Biochemist: A tyrosine in the loop at the target's very end stands out at this site, beside a helix bearing leucine, serine and charged residues. The target is an XRE family transcriptional regulator from Terrisporobacter, possibly just one domain, and the binder is a 69-residue minibinder.

The target sequence: MENLETVKLMSLLNNIDDESNLDDFISNTLDNSKNIRLCEYFEEVFREKNLSKSTVIKNADLDRTYGYEILRGDKKPSRDKILQLCIGGDFTLAETNKALKIGNCGELYPKIMRDSVIIFGINKNLNILRINELLSSYNVALLGYE

The starting binder: NMSKKEKREHLKNRDRAAKQAEKDGDAKRARKILEKYKALAAEDPELEKENAEKIKKHEKALKELEAAQ

Predicted complex (target, then binder):
């Protein structure tokens, strides 16, 4: 995830030269930063796209109960589950990579073949079944079989 | 190389994908999927046996779809 606040925080940290200045950063700067939760980010994007949680969970090919547990913040999803929710929610690549970063997972990286197929699918707005069809044709791990 | 478990997962997905392509009336896509389905199943005699009936049903459905076009 790349945003102006993160860039500013990194710049501040890079210029800290002793432990007392680090303590100030943690106590005053970091405590004033608001980190969005993954479930909150999902809800924001679903709202922008006028999609219900039930529709997204269905399109994500997720177990209904588990899908709702993720979206209310009760369960920490794996990287693939985040990807499934993003695909089910018609996320752009930028929105998907932001979700991955908020979920403390690696962003989609085009030099990894599996990720390049997923990037292509997201950019073409393919559903889960069609993305898995492509993944399967390249003999790489499918979404939803972990 | 995929494990036998991974091959089963891919075969399950190719069955689902072939069914959907047939339902959509997309004979070209369905043929491509079915050929990959048969090729993967043929890599292991146990997997080939497990999927024989499904492949047979897909082949019949696809031949009918192709003949209608």
């Amino acid at each position: 995830m790349e945003n102006l606040e993160t860039v500013k925080l990194m710049s501040l940290l890079n210029n800290i030269d002793d432990e007392s200045n680090l303590d100030d950063f943690i106590s005053n700067t970091l405590d004033n930063s608001k980190n969005i939760r993954l479930c909150e980010y999902f809800e924001e994007v679903f709202r922008e796209k006028n999609l219900s949680k039930s529709t997204v969970i269905k399109n994500a090919d997720l177990d209904r109960t588990y899908g709702y547990e993720i979206l209310r913040g009760d369960k920490k999803p794996s990287r693939d589950k985040i990807l499934q929710l993003c695909i089910g929610g018609d996320f752009t690549l930028a929105e998907t990579n932001k979700a991955l970063k908020i979920g403390n997972c690696g962003e989609l990286y085009p030099k990894i073949m599996r990720d390049s197929v997923i990037i292509f699918g997201i950019n073409k707005n393919l559903n889960i079944l069609r993305i898995n069809e492509l993944l399967s044709s390249y003999n790489v791990a499918l979404l939803g079989y972990e | 190389n995929m494990s036998k478990k991974e091959k089963r997962e891919h075969l399950k997905n190719r069955d689902r994908a072939a069914k959907q392509a047939e339902k959509d009336g997309d004979a070209k896509r369905a043929r491509k999927i079915l050929e990959k389905y048969k090729a993967l199943a043929a890599e292991d005699p146990e997997l080939e046996k497990e999927n024989a009936e499904k492949i047979k049903k897909h082949e019949k459905a696809l031949k009918e779809l192709e003949a209608a076009q």

Structural biologist: All the structures and outcomes here are computed, with no experimental check. That tyrosine is the target's Tyr145. The binder's first helix lies across it and the helix running through Leu129 and Ser136, while its second helix reaches Arg130 and Glu133. Each trial changes the binder and is compared with the parent sequence, the best design so far.

Biochemist: The binder's Glu9, in the first helix, rests against the target's Tyr145. What comes of glutamate 9 to arginine?

Structural biologist: It ranks about the same, so the parent sequence stays. Arg9 keeps the contact and adds a hydrogen bond to the Tyr145 backbone. Charge seems to matter little here.

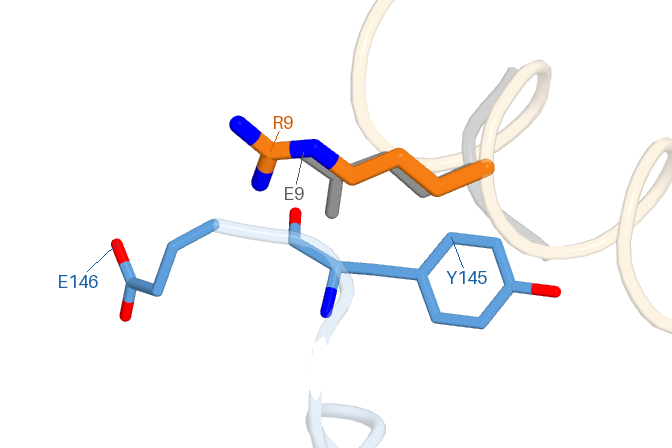
Glutamate 9 to arginine near Tyr145 and Glu146, with the old side chain gray, the new one orange and target residues blue. Throughout, dashed lines are the polar contacts of just the one model drawn; the description keeps to bonds found in a majority of the models.

Biochemist: How about glutamate 9 to proline with lysine 12 to alanine? Lys12 only grazes the same tyrosine.

Structural biologist: The pair is superior by the score and is carried forward. Pro9 lies against Tyr145 and Ala12 grazes it, though the binder's Ile33 leaves the target's Glu133. Proline rings often sit well on aromatics, but neither substitution is tested alone.

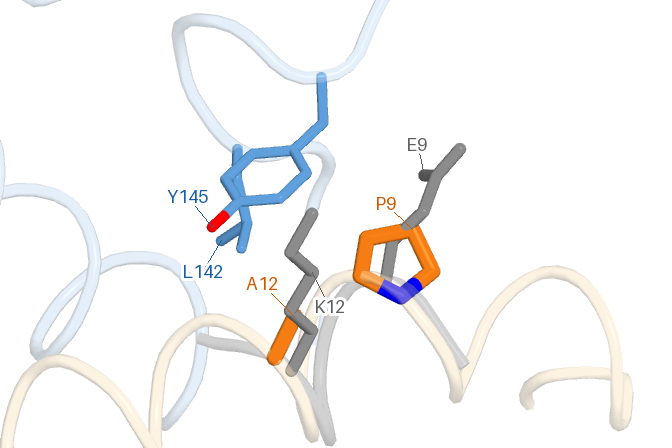
Glutamate 9 to proline and lysine 12 to alanine, with the target's Leu142 and Tyr145.

Biochemist: Further along that helix, Arg16 forms a salt bridge with the target's Asp61 and touches Leu129. And arginine 16 to lysine?

Structural biologist: The ranking is essentially unchanged, and arginine stays. Lys16 keeps Leu129 but loses the bridge, which suggests the bridge contributes little at this stage.

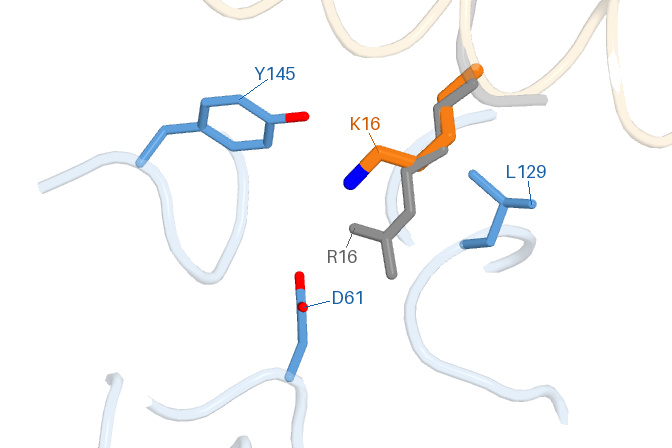
Arginine 16 to lysine, with the target's Asp61, Leu129 and Tyr145.

Biochemist: Take alanine 12 to proline with arginine 29 to glutamine. Ala12 skims Tyr145. Arg29, in the second helix, pairs with the target's Glu133 and lies against the like-charged Arg130.

Structural biologist: That ranks far worse and is dropped. The prediction cannot place the binder reliably. A proline inside the helix may distort it, and glutamine cannot form the salt bridge, so either could be responsible.

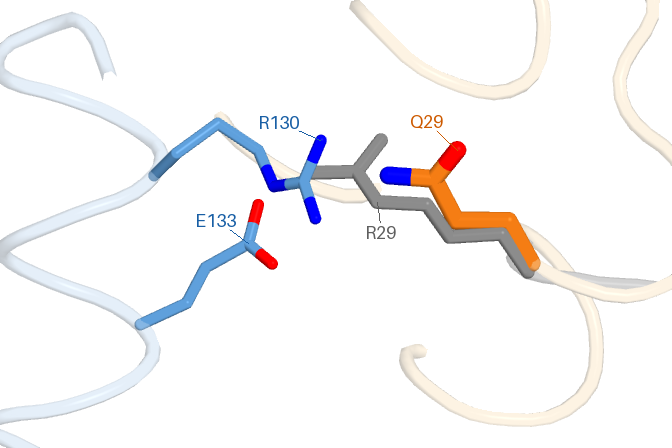
Arginine 29 to glutamine near the target's Arg130 and Glu133, with the variant laid onto the earlier pose.

Biochemist: The binder's Asn13, midway along the first helix, meets the target's Asn132, Leu142 and Tyr145. What does asparagine 13 to phenylalanine do?

Structural biologist: It ranks better and becomes the parent sequence. Phe13 keeps those neighbours and adds Leu129, Glu133 and Ser136, probably covering a partly nonpolar patch that asparagine left open. The binder's Arg14 gains a hydrogen bond to the Ser136 backbone and Arg16 one to Tyr145, while Ala17 loses Leu129 and Glu133.

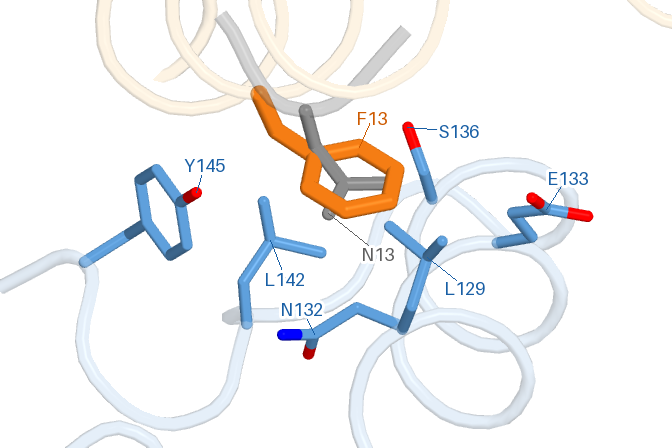
Asparagine 13 to phenylalanine among the target's Leu129, Asn132, Glu133, Ser136, Leu142 and Tyr145.

Biochemist: Now alanine 12 to lysine with alanine 21 to methionine. Ala12 brushes Tyr145, and Ala21, further down the helix, has no consistent target contact.

Structural biologist: This design is far superior by the score, and both substitutions are kept. Lys12 lies against Tyr145, and Met21 just reaches Leu129 and Glu133. The binder's Arg16 also settles against Tyr145 and Pro9 meets Glu146, though Arg14 loses its backbone bond. Fuller enclosure of the tyrosine may explain the gain, but the credit cannot be divided.

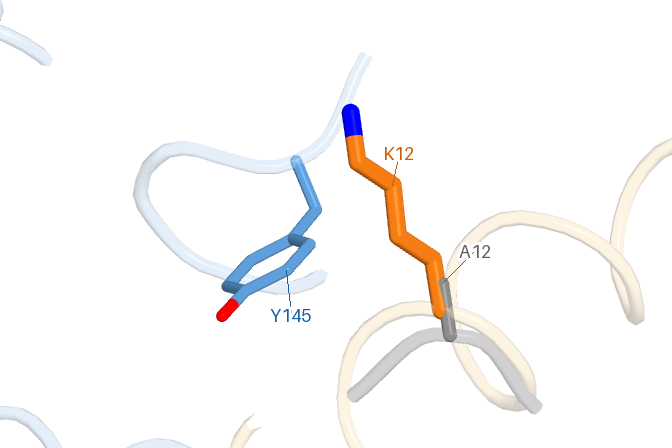
Alanine 12 to lysine beside the target's Tyr145.

Biochemist: Arg14 still hydrogen-bonds to the target's Ser136. What about arginine 14 to phenylalanine?

Structural biologist: It ranks better and is carried forward. Phe14 hardly reaches Ser136, and Phe13 loses that residue, so the benefit looks indirect. The binder's Ala17 and Met21 now rest on Leu129, and Ile33 returns to Glu133, perhaps because the helices seat more snugly.

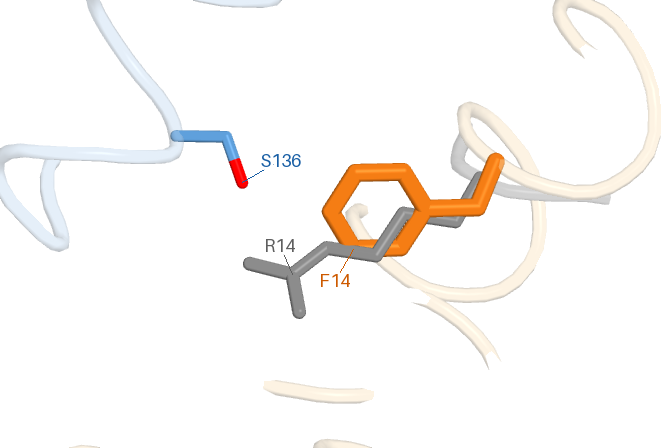
Arginine 14 to phenylalanine beside the target's Ser136.

Biochemist: The binder's His10, also in the first helix, hydrogen-bonds to the target's Ser136 and the Val140 backbone, and nestles against Ser136 and Leu142. How does histidine 10 to arginine fare?

Structural biologist: It is far inferior by the score, so histidine stays. Arg10 retains Val140 and Leu142 but loses Ser136. The binder's Met2 leaves Asn139 and Ala17 leaves Leu129, although Met21 gains Glu133. A compact ring probably reaches both polar partners in a way this long chain cannot.

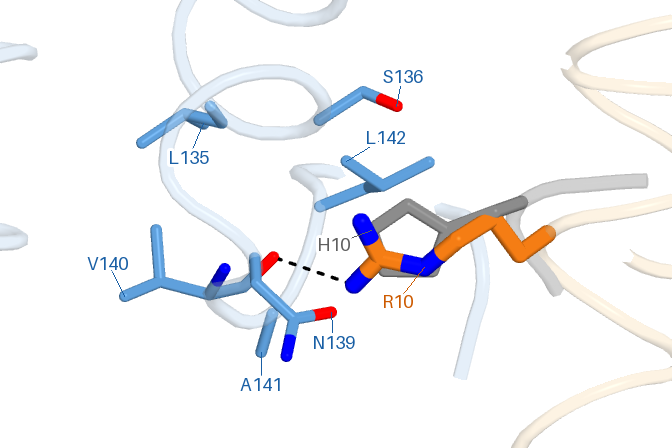
Histidine 10 to arginine, with target residues including Ser136, Val140 and Leu142.

Biochemist: Consider phenylalanine 13 to serine with phenylalanine 14 to leucine. Phe13 touches the target's Leu129, Asn132, Glu133, Leu142 and Tyr145, while Phe14 grazes Ser136.

Structural biologist: The pair ranks far worse and is discarded, with no dependable binding arrangement predicted. Losing the broad contact of Phe13 is the likelier cause, though Leu14 may contribute.

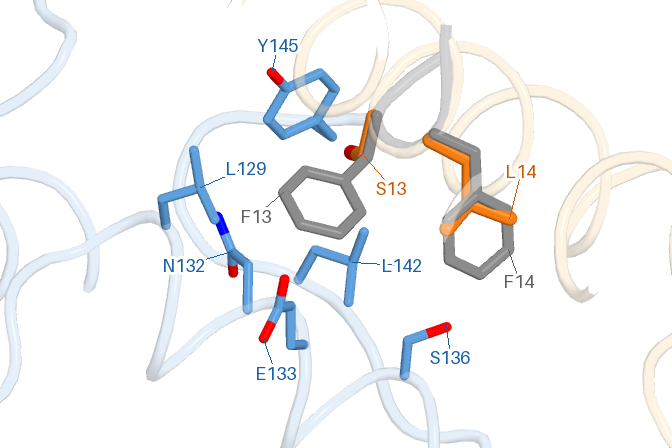
Phenylalanine 13 to serine and phenylalanine 14 to leucine, laid onto the earlier pose near the target's Leu129, Ser136, Leu142 and Tyr145.

Biochemist: And phenylalanine 13 to tryptophan, in that same patch, with alanine 17 to methionine? Ala17 sits against the target's Leu129.

Structural biologist: The result is far inferior by the score and is not kept. Trp13 gains Ser136 but loses Leu129, which Met17 only skims. The binder's Met21 also leaves Leu129, and Pro9 leaves Glu146. One or both bulkier residues may prop the helix away.

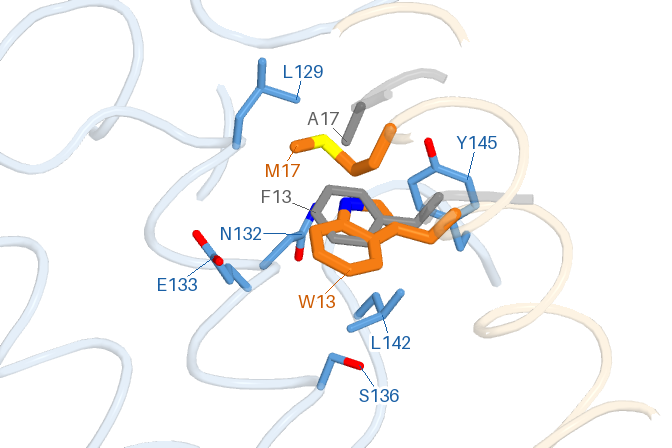
Phenylalanine 13 to tryptophan and alanine 17 to methionine, with target residues including Leu129, Ser136 and Tyr145.

Biochemist: What of phenylalanine 13 to leucine with arginine 16 to glutamate? Beside the Phe13 patch, Arg16 bridges to the target's Asp61, and both touches and hydrogen-bonds to Tyr145.

Structural biologist: That ranks far worse, and the parent sequence holds. Leu13 misses Leu129 and Glu133. Glu16 keeps Tyr145 but puts negative charge near Asp61. The binder's His10 loses its Val140 bond, and the Pro9 contact with Glu146 and Met21 contact with Leu129 disappear. Reduced coverage and repulsion are both plausible causes.

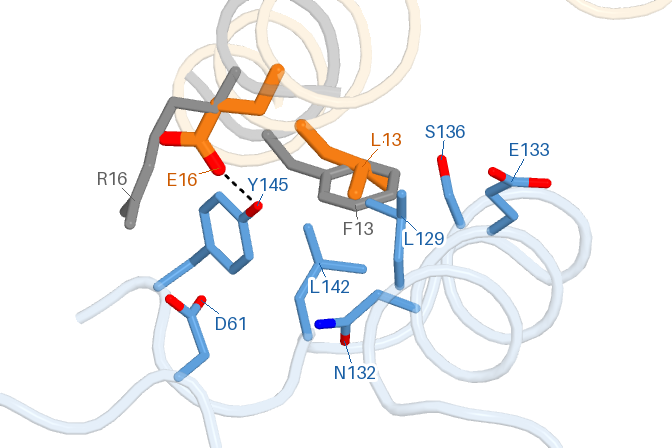
Phenylalanine 13 to leucine and arginine 16 to glutamate, with target residues including Asp61, Leu129 and Tyr145.

Biochemist: Asn1, in the binder's opening loop, brushes the target's Asn139, and Ile33, in the second helix, contacts Glu133. What follows from asparagine 1 to glutamine with isoleucine 33 to alanine?

Structural biologist: They rank about level with the parent sequence, which stays. Gln1 also brushes Asn139, Ala33 has no lasting target contact, and Ala17 loses Leu129. Both substituted positions appear peripheral.

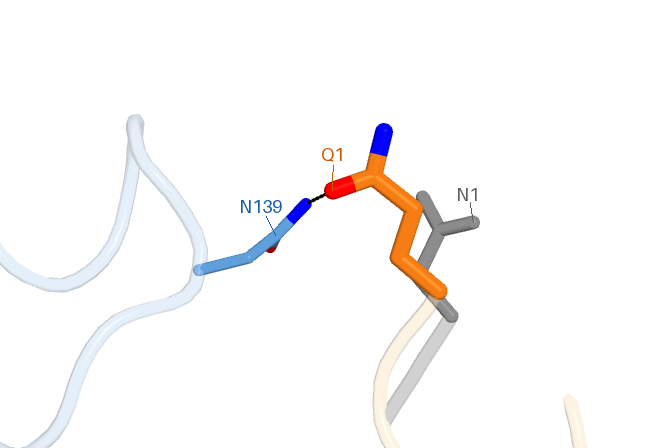
Asparagine 1 to glutamine beside the target's Asn139.

Biochemist: Pro9 rests against the target's Tyr145 and Glu146. How does proline 9 to tyrosine compare?

Structural biologist: By the score it is far inferior, so proline remains. Tyr9 contacts the stretch from Leu142 to Tyr145 and hydrogen-bonds to the Leu143 backbone, but the binder shifts. Its Glu6, Met21 and Lys36 find new contacts, while His10 loses Ser136 and Met2 loses Asn139. The ring seems to fit only by displacing a more useful arrangement.

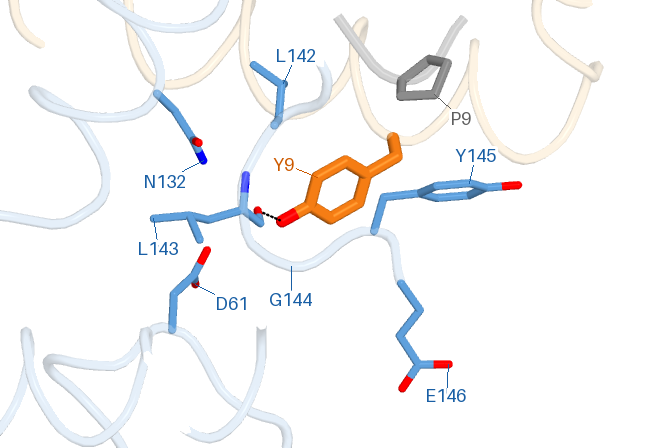
Proline 9 to tyrosine, with target residues including Leu142, Leu143, Gly144, Tyr145 and Glu146.

Biochemist: Then phenylalanine 14 to tryptophan with isoleucine 33 to valine? Phe14 skims the target's Ser136, and Ile33 meets Glu133.

Structural biologist: The pair is comparable by the score and is not adopted. Trp14 touches Glu133 and Ser136 and hydrogen-bonds to the serine, while Val33 loses steady contact and Ala17 leaves Leu129. Gains and losses may cancel.

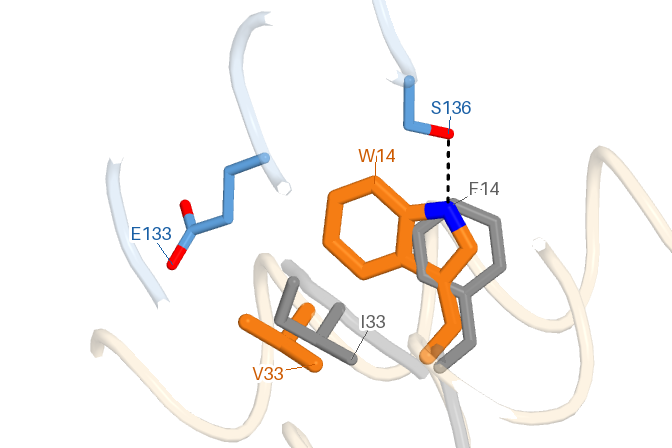
Phenylalanine 14 to tryptophan and isoleucine 33 to valine, with the target's Glu133 and Ser136.

Biochemist: Suppose histidine 10 to alanine accompanies phenylalanine 13 to serine. His10 links the target's Ser136, Val140 and Leu142, and Phe13 spans Leu129 to Tyr145.

Structural biologist: It ranks far worse and is set aside. The binder sits in a different pose, with Ala10 against Val140, and Ser13 touching Ala141, Leu142 and Tyr145 and hydrogen-bonding to the Leu142 backbone. Without the two rings, apparently too little holds it in its former place.

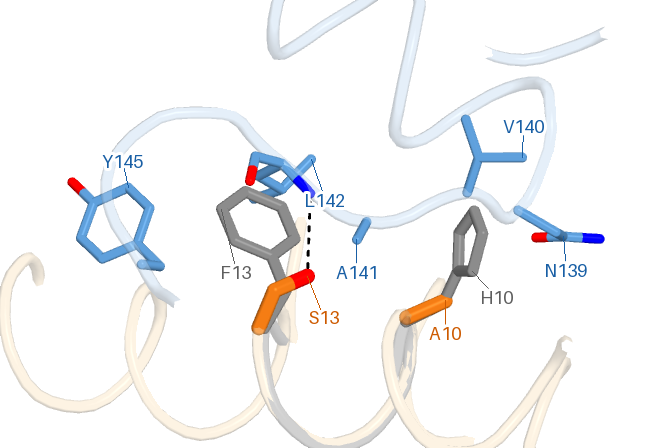
Histidine 10 to alanine and phenylalanine 13 to serine near the target's Val140, Ala141, Leu142 and Tyr145, with the old binder laid onto the new pose.

Biochemist: With those same contacts in play, what about histidine 10 to threonine and phenylalanine 13 to serine?

Structural biologist: This too is far inferior by the score and goes no further. No trustworthy placement emerges. Threonine's hydroxyl does not seem to make up for the missing rings, though the two effects are not separated.

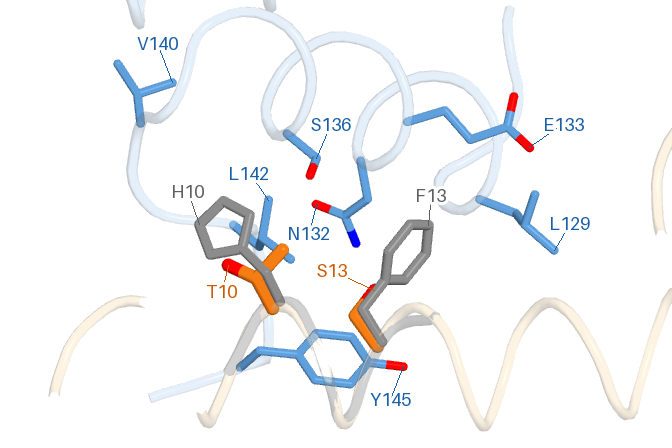
Histidine 10 to threonine and phenylalanine 13 to serine, laid onto the earlier pose near the target's Leu129, Ser136, Val140 and Tyr145.

Biochemist: Phenylalanine 13 to tyrosine adds a hydroxyl to the ring that covers Leu129, Asn132, Glu133, Leu142 and Tyr145. What happens?

Structural biologist: It ranks worse, so phenylalanine stays. Tyr13 keeps all those neighbours and hydrogen-bonds to the backbone at Leu129 and Glu133, and the binder's Lys36 gains a salt bridge with Glu133. The contacts don't explain the decline, though burying a hydroxyl may cost more than its bonds repay.

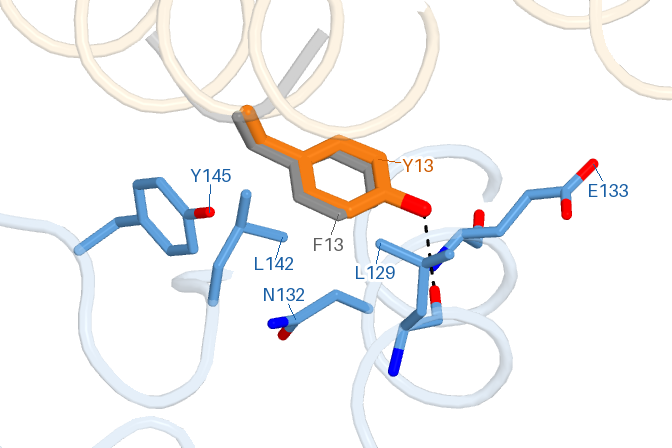
Phenylalanine 13 to tyrosine among the target's Leu129, Asn132, Glu133, Leu142 and Tyr145.

Biochemist: And histidine 10 to tyrosine, where the histidine bonds to Ser136 and the Val140 backbone and touches Leu142?

Structural biologist: That ranks far worse, leaving the parent sequence in place. Tyr10 keeps the Val140 bond and touches Ser136, Asn139 and Leu142, but the Ser136 hydrogen bond is gone, as with arginine. The binder's Phe13 and Met21 lose Leu129, and Met2 loses Asn139. The longer side chain may disturb how the helix sits.

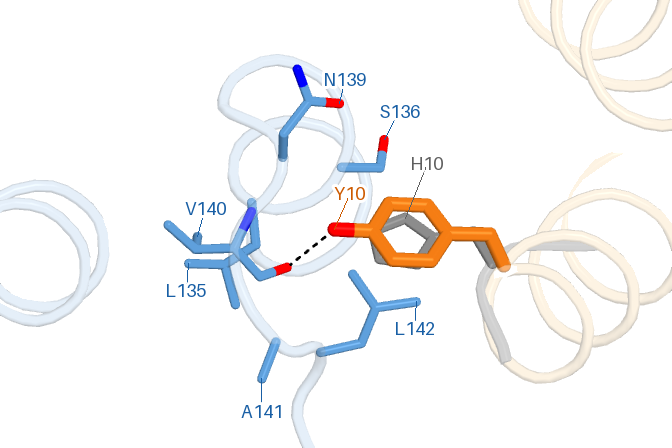
Histidine 10 to tyrosine, with target residues including Ser136, Asn139, Val140 and Leu142.

Biochemist: Which design is best overall?

Structural biologist: The one carrying Pro9, Phe13, Phe14 and Met21, with the original Lys12 restored. It ranks far better than the starting binder, and its interface is predicted with confidence.

Its sequence: NMSKKEKRPHLKFFDRAAKQMEKDGDAKRARKILEKYKALAAEDPELEKENAEKIKKHEKALKELEAAQ

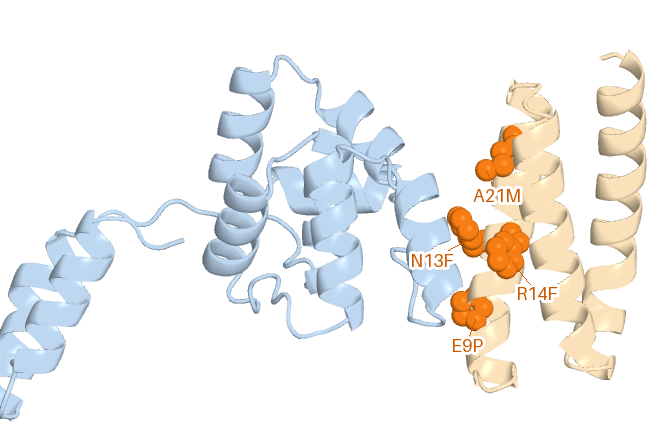
The whole final complex, with the target pale blue, the binder pale orange and side chains that differ from the start as orange spheres.

Biochemist: So what does this target want from a binder?

Structural biologist: The predictions favor a helix anchored by two rings. Histidine at binder position 10 bonds to both Ser136 and the Val140 backbone, and phenylalanine at 13 covers the patch between Leu129, Leu142 and Tyr145. Around the target's Tyr145 they favor Pro9, Lys12 and Arg16, and against Leu129 a small Ala17 with Met21, although support for these comes mostly from paired substitutions. Position 14 does better with phenylalanine than arginine, Arg29 pairs with the target's Glu133, and positions 1 and 33 seem tolerant.

They disfavor arginine or tyrosine at 10, and tyrosine at 9 or 13. Paired substitutions also caution against smaller or larger residues at 13, proline at 12 and negative charge facing Asp61. Extra hydrogen bonds alone do not improve the ranking here, and the best predicted designs keep both anchoring rings seated.